The target was a PEP-utilizing enzyme from Megasphaera.

Target sequence: MGRNSAIGKVCIAESKEDLEKNFTDGCILVVRSARADFVDYMKRASAIVSEEAGLTSESAIVAITLGIPTVVGAAHAADTLENGEVVTVDASRGTIFRGEANAR

Starting binder: QEEVKIPSAFSWMEILMEMKALSESNPEARRRYRRIRSLASRLLAAMEEGDDAARRELRSELRSALREFAEDEEIRSLGGINFASFAEAARLQ

Co-folded model of the target and the binder:
Amino acid sequence: MGRNSAIGKVCIAESKEDLEKNFTDGCILVVRSARADFVDYMKRASAIVSEEAGLTSESAIVAITLGIPTVVGAAHAADTLENGEVVTVDASRGTIFRGEANAR
Amino acid sequence: QEEVKIPSAFSWMEILMEMKALSESNPEARRRYRRIRSLASRLLAAMEEGDDAARRELRSELRSALREFAEDEEIRSLGGINFASFAEAARLQ
Repeated sequence: MGRNSAIGKVCIAESKEDLEKNFTDGCILVVRSARADFVDYMKRASAIVSEEAGLTSESAIVAITLGIPTVVGAAHAADTLENGEVVTVDASRGTIFRGEANAR
Repeated sequence: QEEVKIPSAFSWMEILMEMKALSESNPEARRRYRRIRSLASRLLAAMEEGDDAARRELRSELRSALREFAEDEEIRSLGGINFASFAEAARLQ
């Protein structure tokens, strides 16, 4: 469904300071793991890509509670993606495409 | 469009939508789904408050509630949940 996909610019954040400097509303937020002080930013992202795996990871909890498209267990996402590049996240399949793509 | 080689362990949104769909027509699924949503909401609150003991306890309860949903025989007889996908995503072991 369309709510399970998002297109946006990648924002890689390892700390709240990264978010304060680089976050833009509607971005694709790429993190190692979600933290409590990230939650207000995560609410404004179009999708979350998190390296930490697990149904009860903090990223998964935000997804359950807030309904934000989220992919977890995306190993090495922060090393593979680049800040500012446009990607499409298909959270229903757990896949990421560079550029704009039609997700089903 | 070029696919990025970042395999995800699982799609959480698909599982959540299937749970919700079952909850709309089955009272047992509804009760379990409401508990799962309540636990998740309380866990998020504990995260925001920095209450680490509550976070650990609620995370454990949520994991158990998810496993019980997936393993409930009445719910499994209804179909709808892709159990293999759920088990793979969960790494609940």

Every structure and binding outcome here was computed rather than measured, so treat each as a plausible guess.

Round 1 put L44I+R55Y+R59A into the starting binder, and the target was predicted to find it a looser partner. Binder L44, on helix 2, had rested against target V39 and T65. On helix 3, R55 and R59 had formed salt bridges with target E58, and R59 had also hydrogen-bonded to the backbone of target T56. The variant could not be placed reliably. Removing the positive charges around E58 was a plausible cause, though the edits were not tested separately. The starting design remained the current lead.

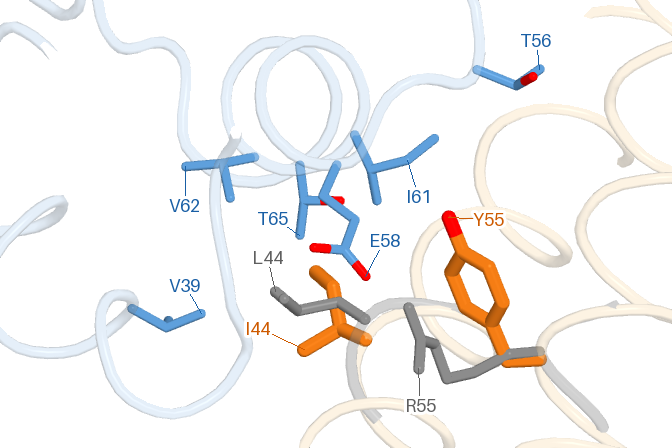
L44I+R55Y overlaid on the earlier pose near target V39, T56, E58 and T65, with old side chains gray, new ones orange and target residues blue. The close-ups each come from a single predicted structure, whose polar contacts are dashed; the description keeps to bonds found in a majority of the models.

For the I6V+S8P+E14A variant in round 2, the modelled interface bound no differently. Binder loop residue I6 had nestled against target A74, A77 and I96, whereas the shorter valine only grazed that area. P8, like the serine before it, made little contact, while A14 on helix 1 settled against target S92. Small losses and gains may have cancelled, and the edits were not kept.

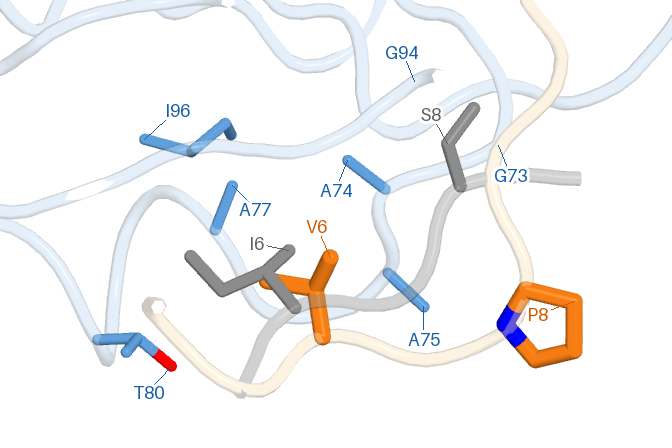
I6V+S8P beside target G73, A74, A77 and I96.

In round 3, the S8A+F10H+M13S variant's predicted affinity stayed about level with the current lead. Binder H10 traded phenylalanine's packing against target L55 and V72 for a backbone hydrogen bond with V72. Binder position 13 shifted from target G67 to A91, and position 8 stayed peripheral. This looked like an even exchange, and the lead was unchanged.

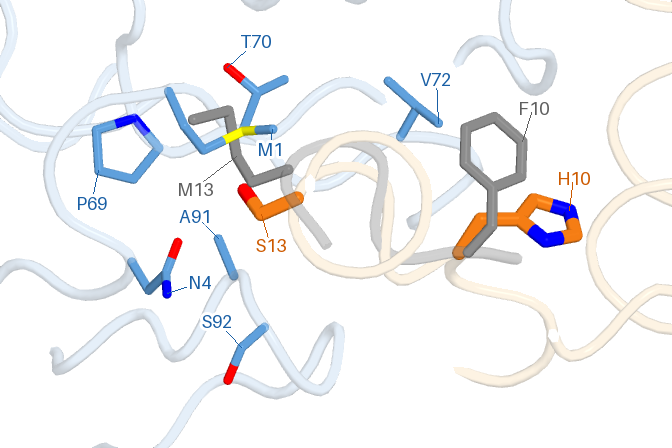
F10H+M13S with target T70, V72, A91 and S92.

With E2R engineered into the binder in round 4, the target was expected to find it an essentially unchanged partner. Both residues at this loop position hydrogen-bonded to target R98 backbone to backbone, which probably explained why reversing the side chain's charge mattered so little. The edit was left behind.

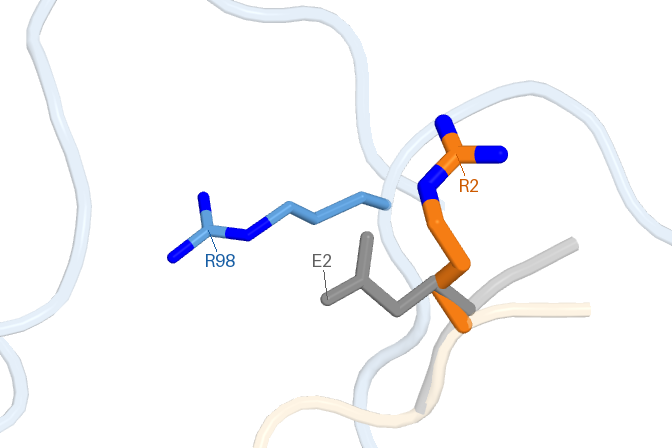
E2R next to target R98.

For round 5's A40V variant, the interface was computed to bind worse. Binder A40, on helix 2, had sat against target I64, and with valine there no dependable binding arrangement emerged. A branched side chain may have been too bulky for so close an approach, and valine also suits helices less well. Alanine stayed.

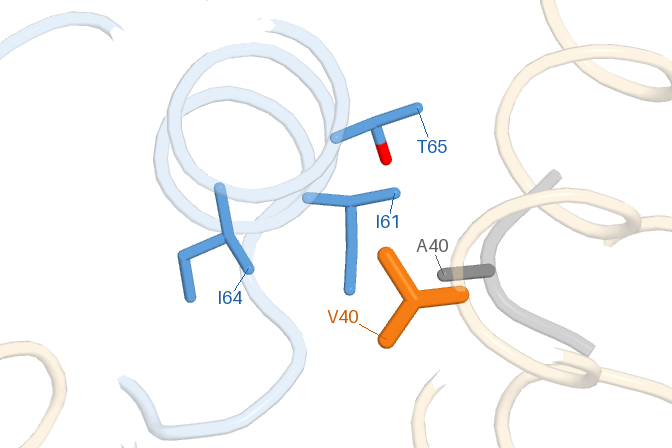
A40V with target I61, I64 and T65.

The F10L variant's modelled affinity in round 6 stayed roughly level with the current lead. On the binder's short strand, F10 had lain against target L55 and V72, while leucine only brushed V72. The reduced packing carried no evident cost, which the contacts did not explain. The lead kept F10.

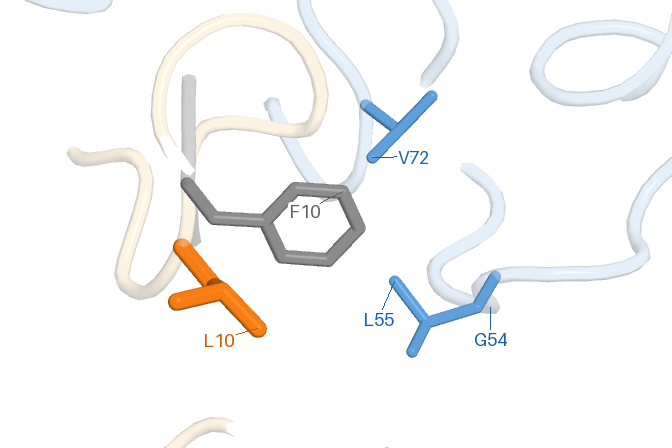
F10L near target G54, L55 and V72.

Round 7 introduced V4E+F10L+M47L, which made the binder a looser partner in the prediction. Binder V4 had been tucked against target L81, I96 and R98, F10 against L55 and V72, and M47 against E58. The variant's position on the target was too uncertain to read new contacts. Putting a charge into V4's largely greasy site was the natural suspect, but M47L or the combination could also have been responsible. None of these edits was kept.

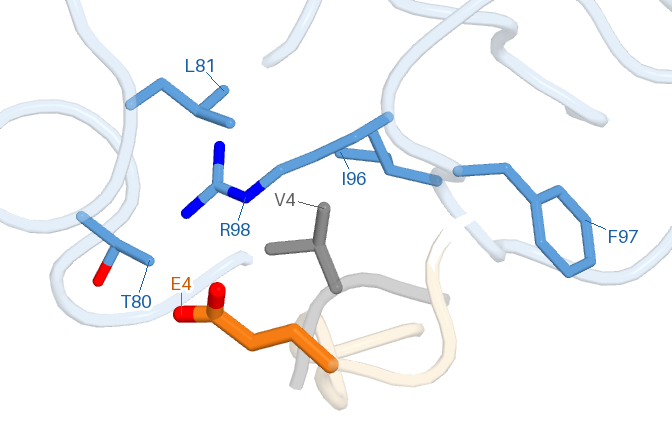
V4E overlaid on the earlier pose, with target L81, I96 and R98.

For the A9Q variant in round 8, the interface was predicted to bind better. Binder A9 had only skimmed target V72 and G73, whereas Q9 made a backbone hydrogen bond with V72. Binder P7 gained one with target A75 and binder M47 reached target A36, although binder S11 lost its bond to target S92. Since the new bonds were between backbones, glutamine probably helped by seating the binder's strand against the target's. This variant became the current lead.

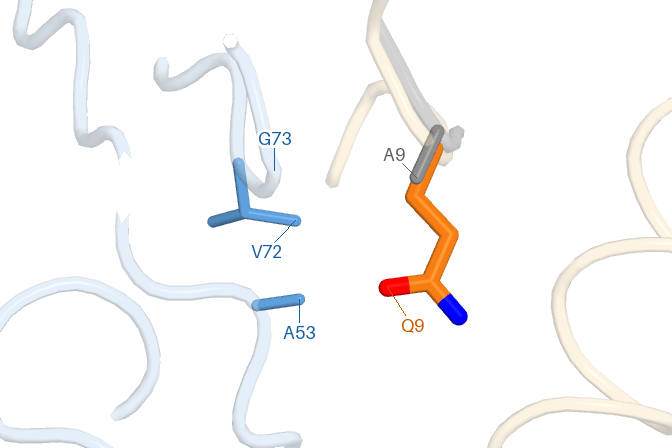
A9Q alongside target A53, V72 and G73.

In round 9, the S11V variant's computed affinity sank below the current lead. Binder S11 had touched target A91 and hydrogen-bonded to its backbone. Valine, which has no hydroxyl, held no lasting contact, and binder M47 also came away from target A36. The site appeared to need a small polar group, so serine stayed.

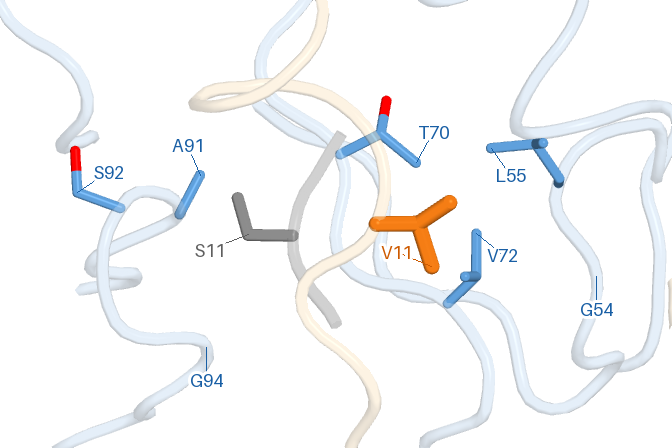
S11V with target T70, V72, A91 and S92.

When W12L+Y33L+A90Y went into the binder in round 10, the target was predicted to hold it more loosely. Binder W12, on helix 1, had spanned target L55, A60, A63, I64 and V72, while leucine reached only A60 and T70. Binder Q9's backbone bond also disappeared. Binder positions 33 and 90 went from marginal contact to nothing steady. Underfilling the tryptophan's hydrophobic site seemed the likeliest cause, though it was not isolated, and the variant was dropped.

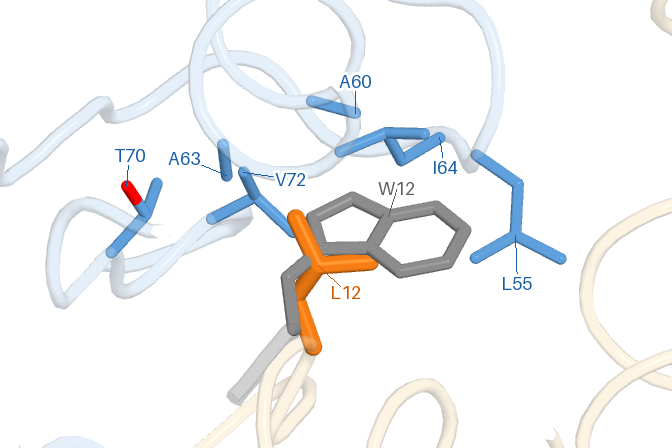
W12L among target L55, A60, A63, I64, T70 and V72.

Round 11 retried F10L, now alongside Q9, and the modelled interface bound worse. Leucine still lay against target L55 and V72, but binder positions 9 and 10 lost their backbone bonds to V72, and binder M13 left target G67. An edit that had been neutral in round 6 may have hurt here because there was now strand pairing to disturb. The lead did not change.

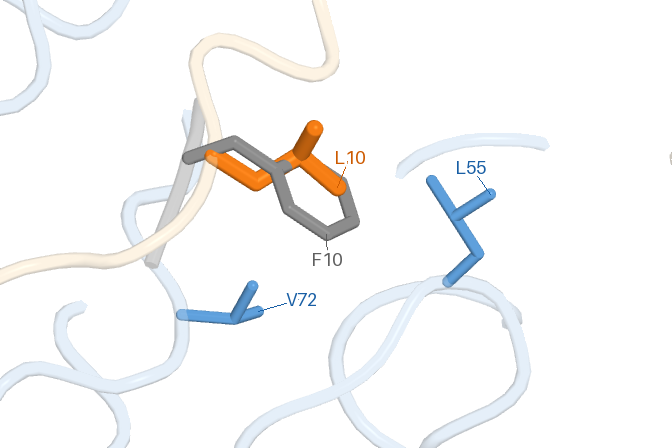
F10L beside target L55 and V72.

The S85L variant's expected affinity in round 12 fell below the current lead. Neither residue at this helix 5 position had steady contact with the target. Elsewhere, binder E14 slipped off target S92 and binder M47 off target A36, suggesting an indirect shift, but the contacts gave no clear cause. The edit was discarded.

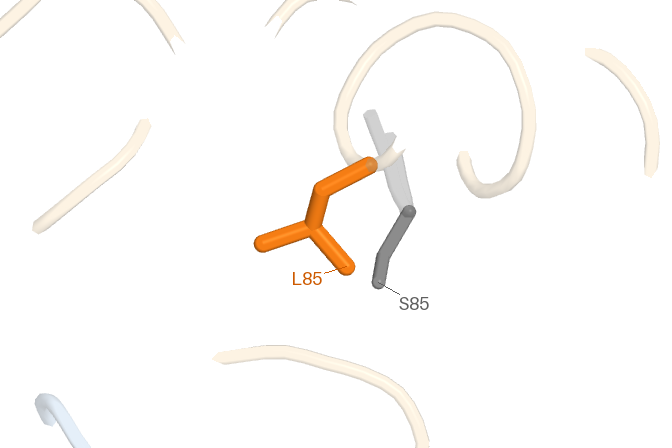
S85L with the old binder overlaid on the new pose and no target residue near enough to draw.

With A40S in round 13, the binder was predicted to become a looser partner. Serine preserved alanine's contact with target I64 and its backbone hydrogen bond to target T65, yet the same E14 and M47 contacts vanished as in round 12. Taken with A40V, this suggested that the position tolerated little beyond a methyl group, or depended on alanine's preference for helices. A40 was retained.

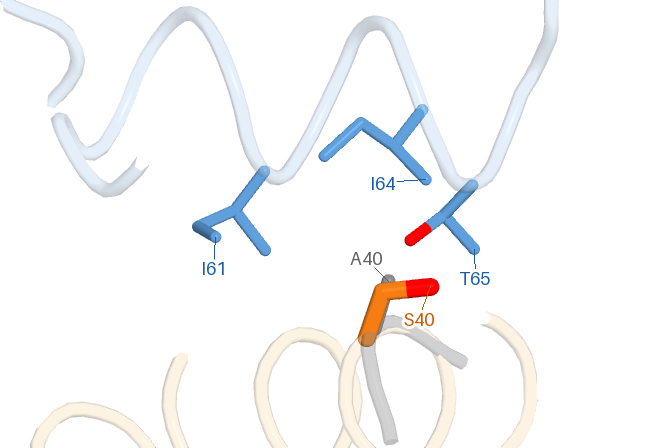
A40S next to target I61, I64 and T65.

For the F10L+M13G+L66Q variant in round 14, the computed interface bound better. On binder helix 3, Q66 kept leucine's packing against target L55 and added a hydrogen bond to its backbone, something an amide can offer and a hydrocarbon cannot. Binder L10 this time held both its packing and its backbone bond with target V72. G13 gave up methionine's contacts with target M1, G67 and A91 and only grazed target N4, while binder P7 lost its bond to target A75. The glutamine was an appealing explanation, but no variant tested it alone. All three edits entered the current lead.

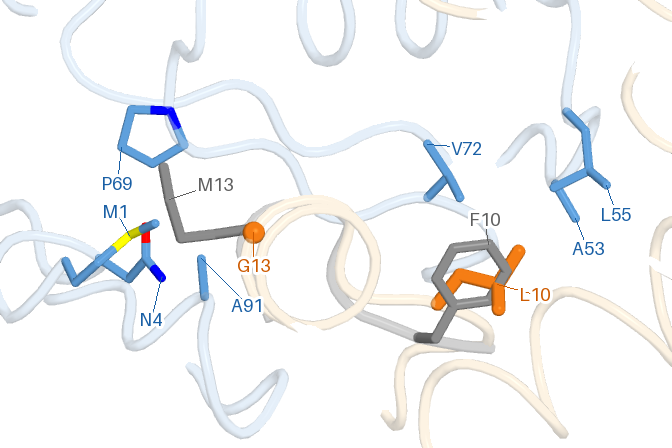
F10L+M13G with target M1, N4, L55, V72 and A91.

Round 15 returned to S11V, and the variant's predicted affinity dropped below the current lead. Valine did rest against target A91 this time, but serine's hydrogen bond to that backbone was gone. As in round 9, the hydroxyl seemed to be what mattered, and S11 stayed.

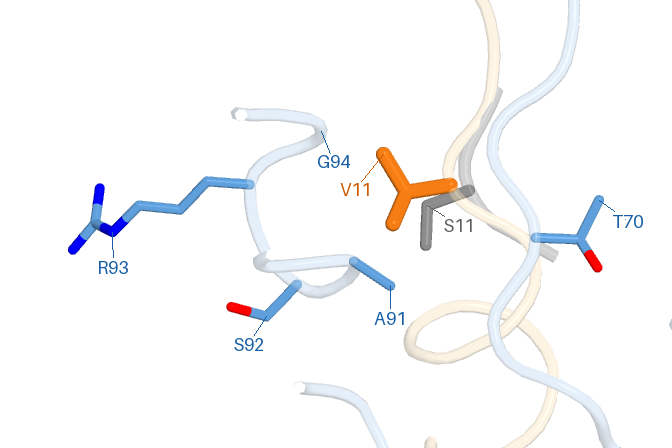
S11V near target A91, S92, R93 and G94.

Once E14G was engineered into the binder in round 16, the target was expected to find it a tighter partner. Binder E14 had leaned on target S92, whereas glycine hardly met A91 or S92. Meanwhile, binder W12 gained contact with target T70, and binder I36 with target I64. Removing the side chain may have let the neighboring helices settle closer. The edit was carried forward.

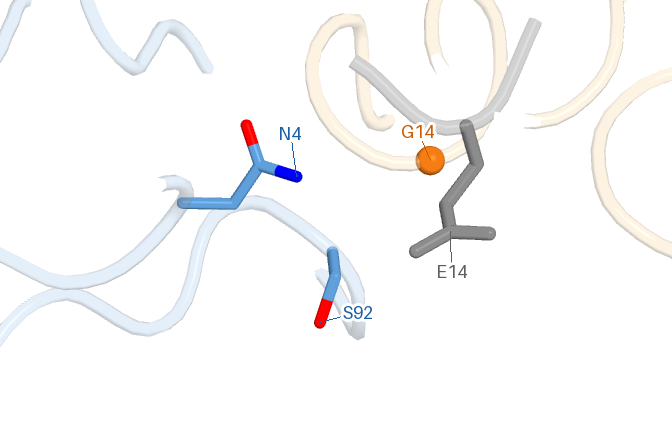
E14G with target N4 and S92.

That left A9Q+F10L+M13G+E14G+L66Q as the best design overall, predicted to bind far better than the start and with a confidently modelled interface.

Final binder: QEEVKIPSQLSWGGILMEMKALSESNPEARRRYRRIRSLASRLLAAMEEGDDAARRELRSELRSAQREFAEDEEIRSLGGINFASFAEAARLQ

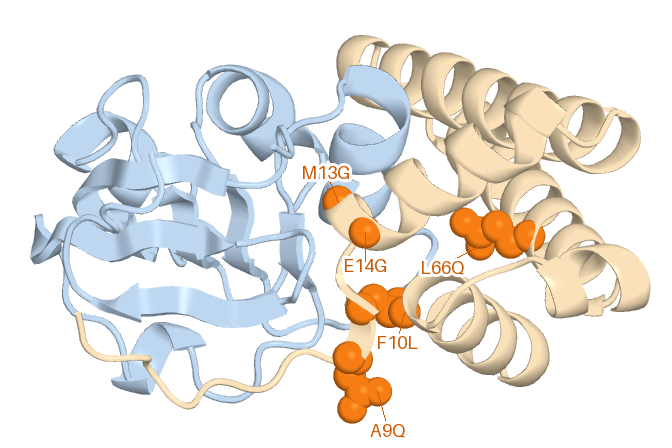
The whole final complex, with the target pale blue, the binder pale orange and the side chains that differ from the start as orange spheres.

For anyone designing against this target, the predictions favored a short binder strand paired with target V72 through the backbones of Q9 and L10, followed by a serine at 11 bonding to the backbone of target A91 and S92. They also favored hydrophobic anchors: binder V4 and I6 near target L81, a large aromatic at 12 between target L55 and I64, and L43, L44 and M47 along the target's helices. Small residues suited the close approaches, with alanine at binder position 40 and glycine at 14. On helix 3, the preferred design set R55 and R59 against target E58, and Q66 against the backbone of target L55. Binder L10, G13 and Q66 were supported only as a set.

The predictions argued against valine at binder position 11, valine or serine at 40, and leucine at 85. Less certainly, since these came with other edits, they disfavored a negative charge at 4, a smaller residue at 12, and removing the arginines facing target E58. Above all, they favored keeping the backbone pairing with target V72 intact once it had formed.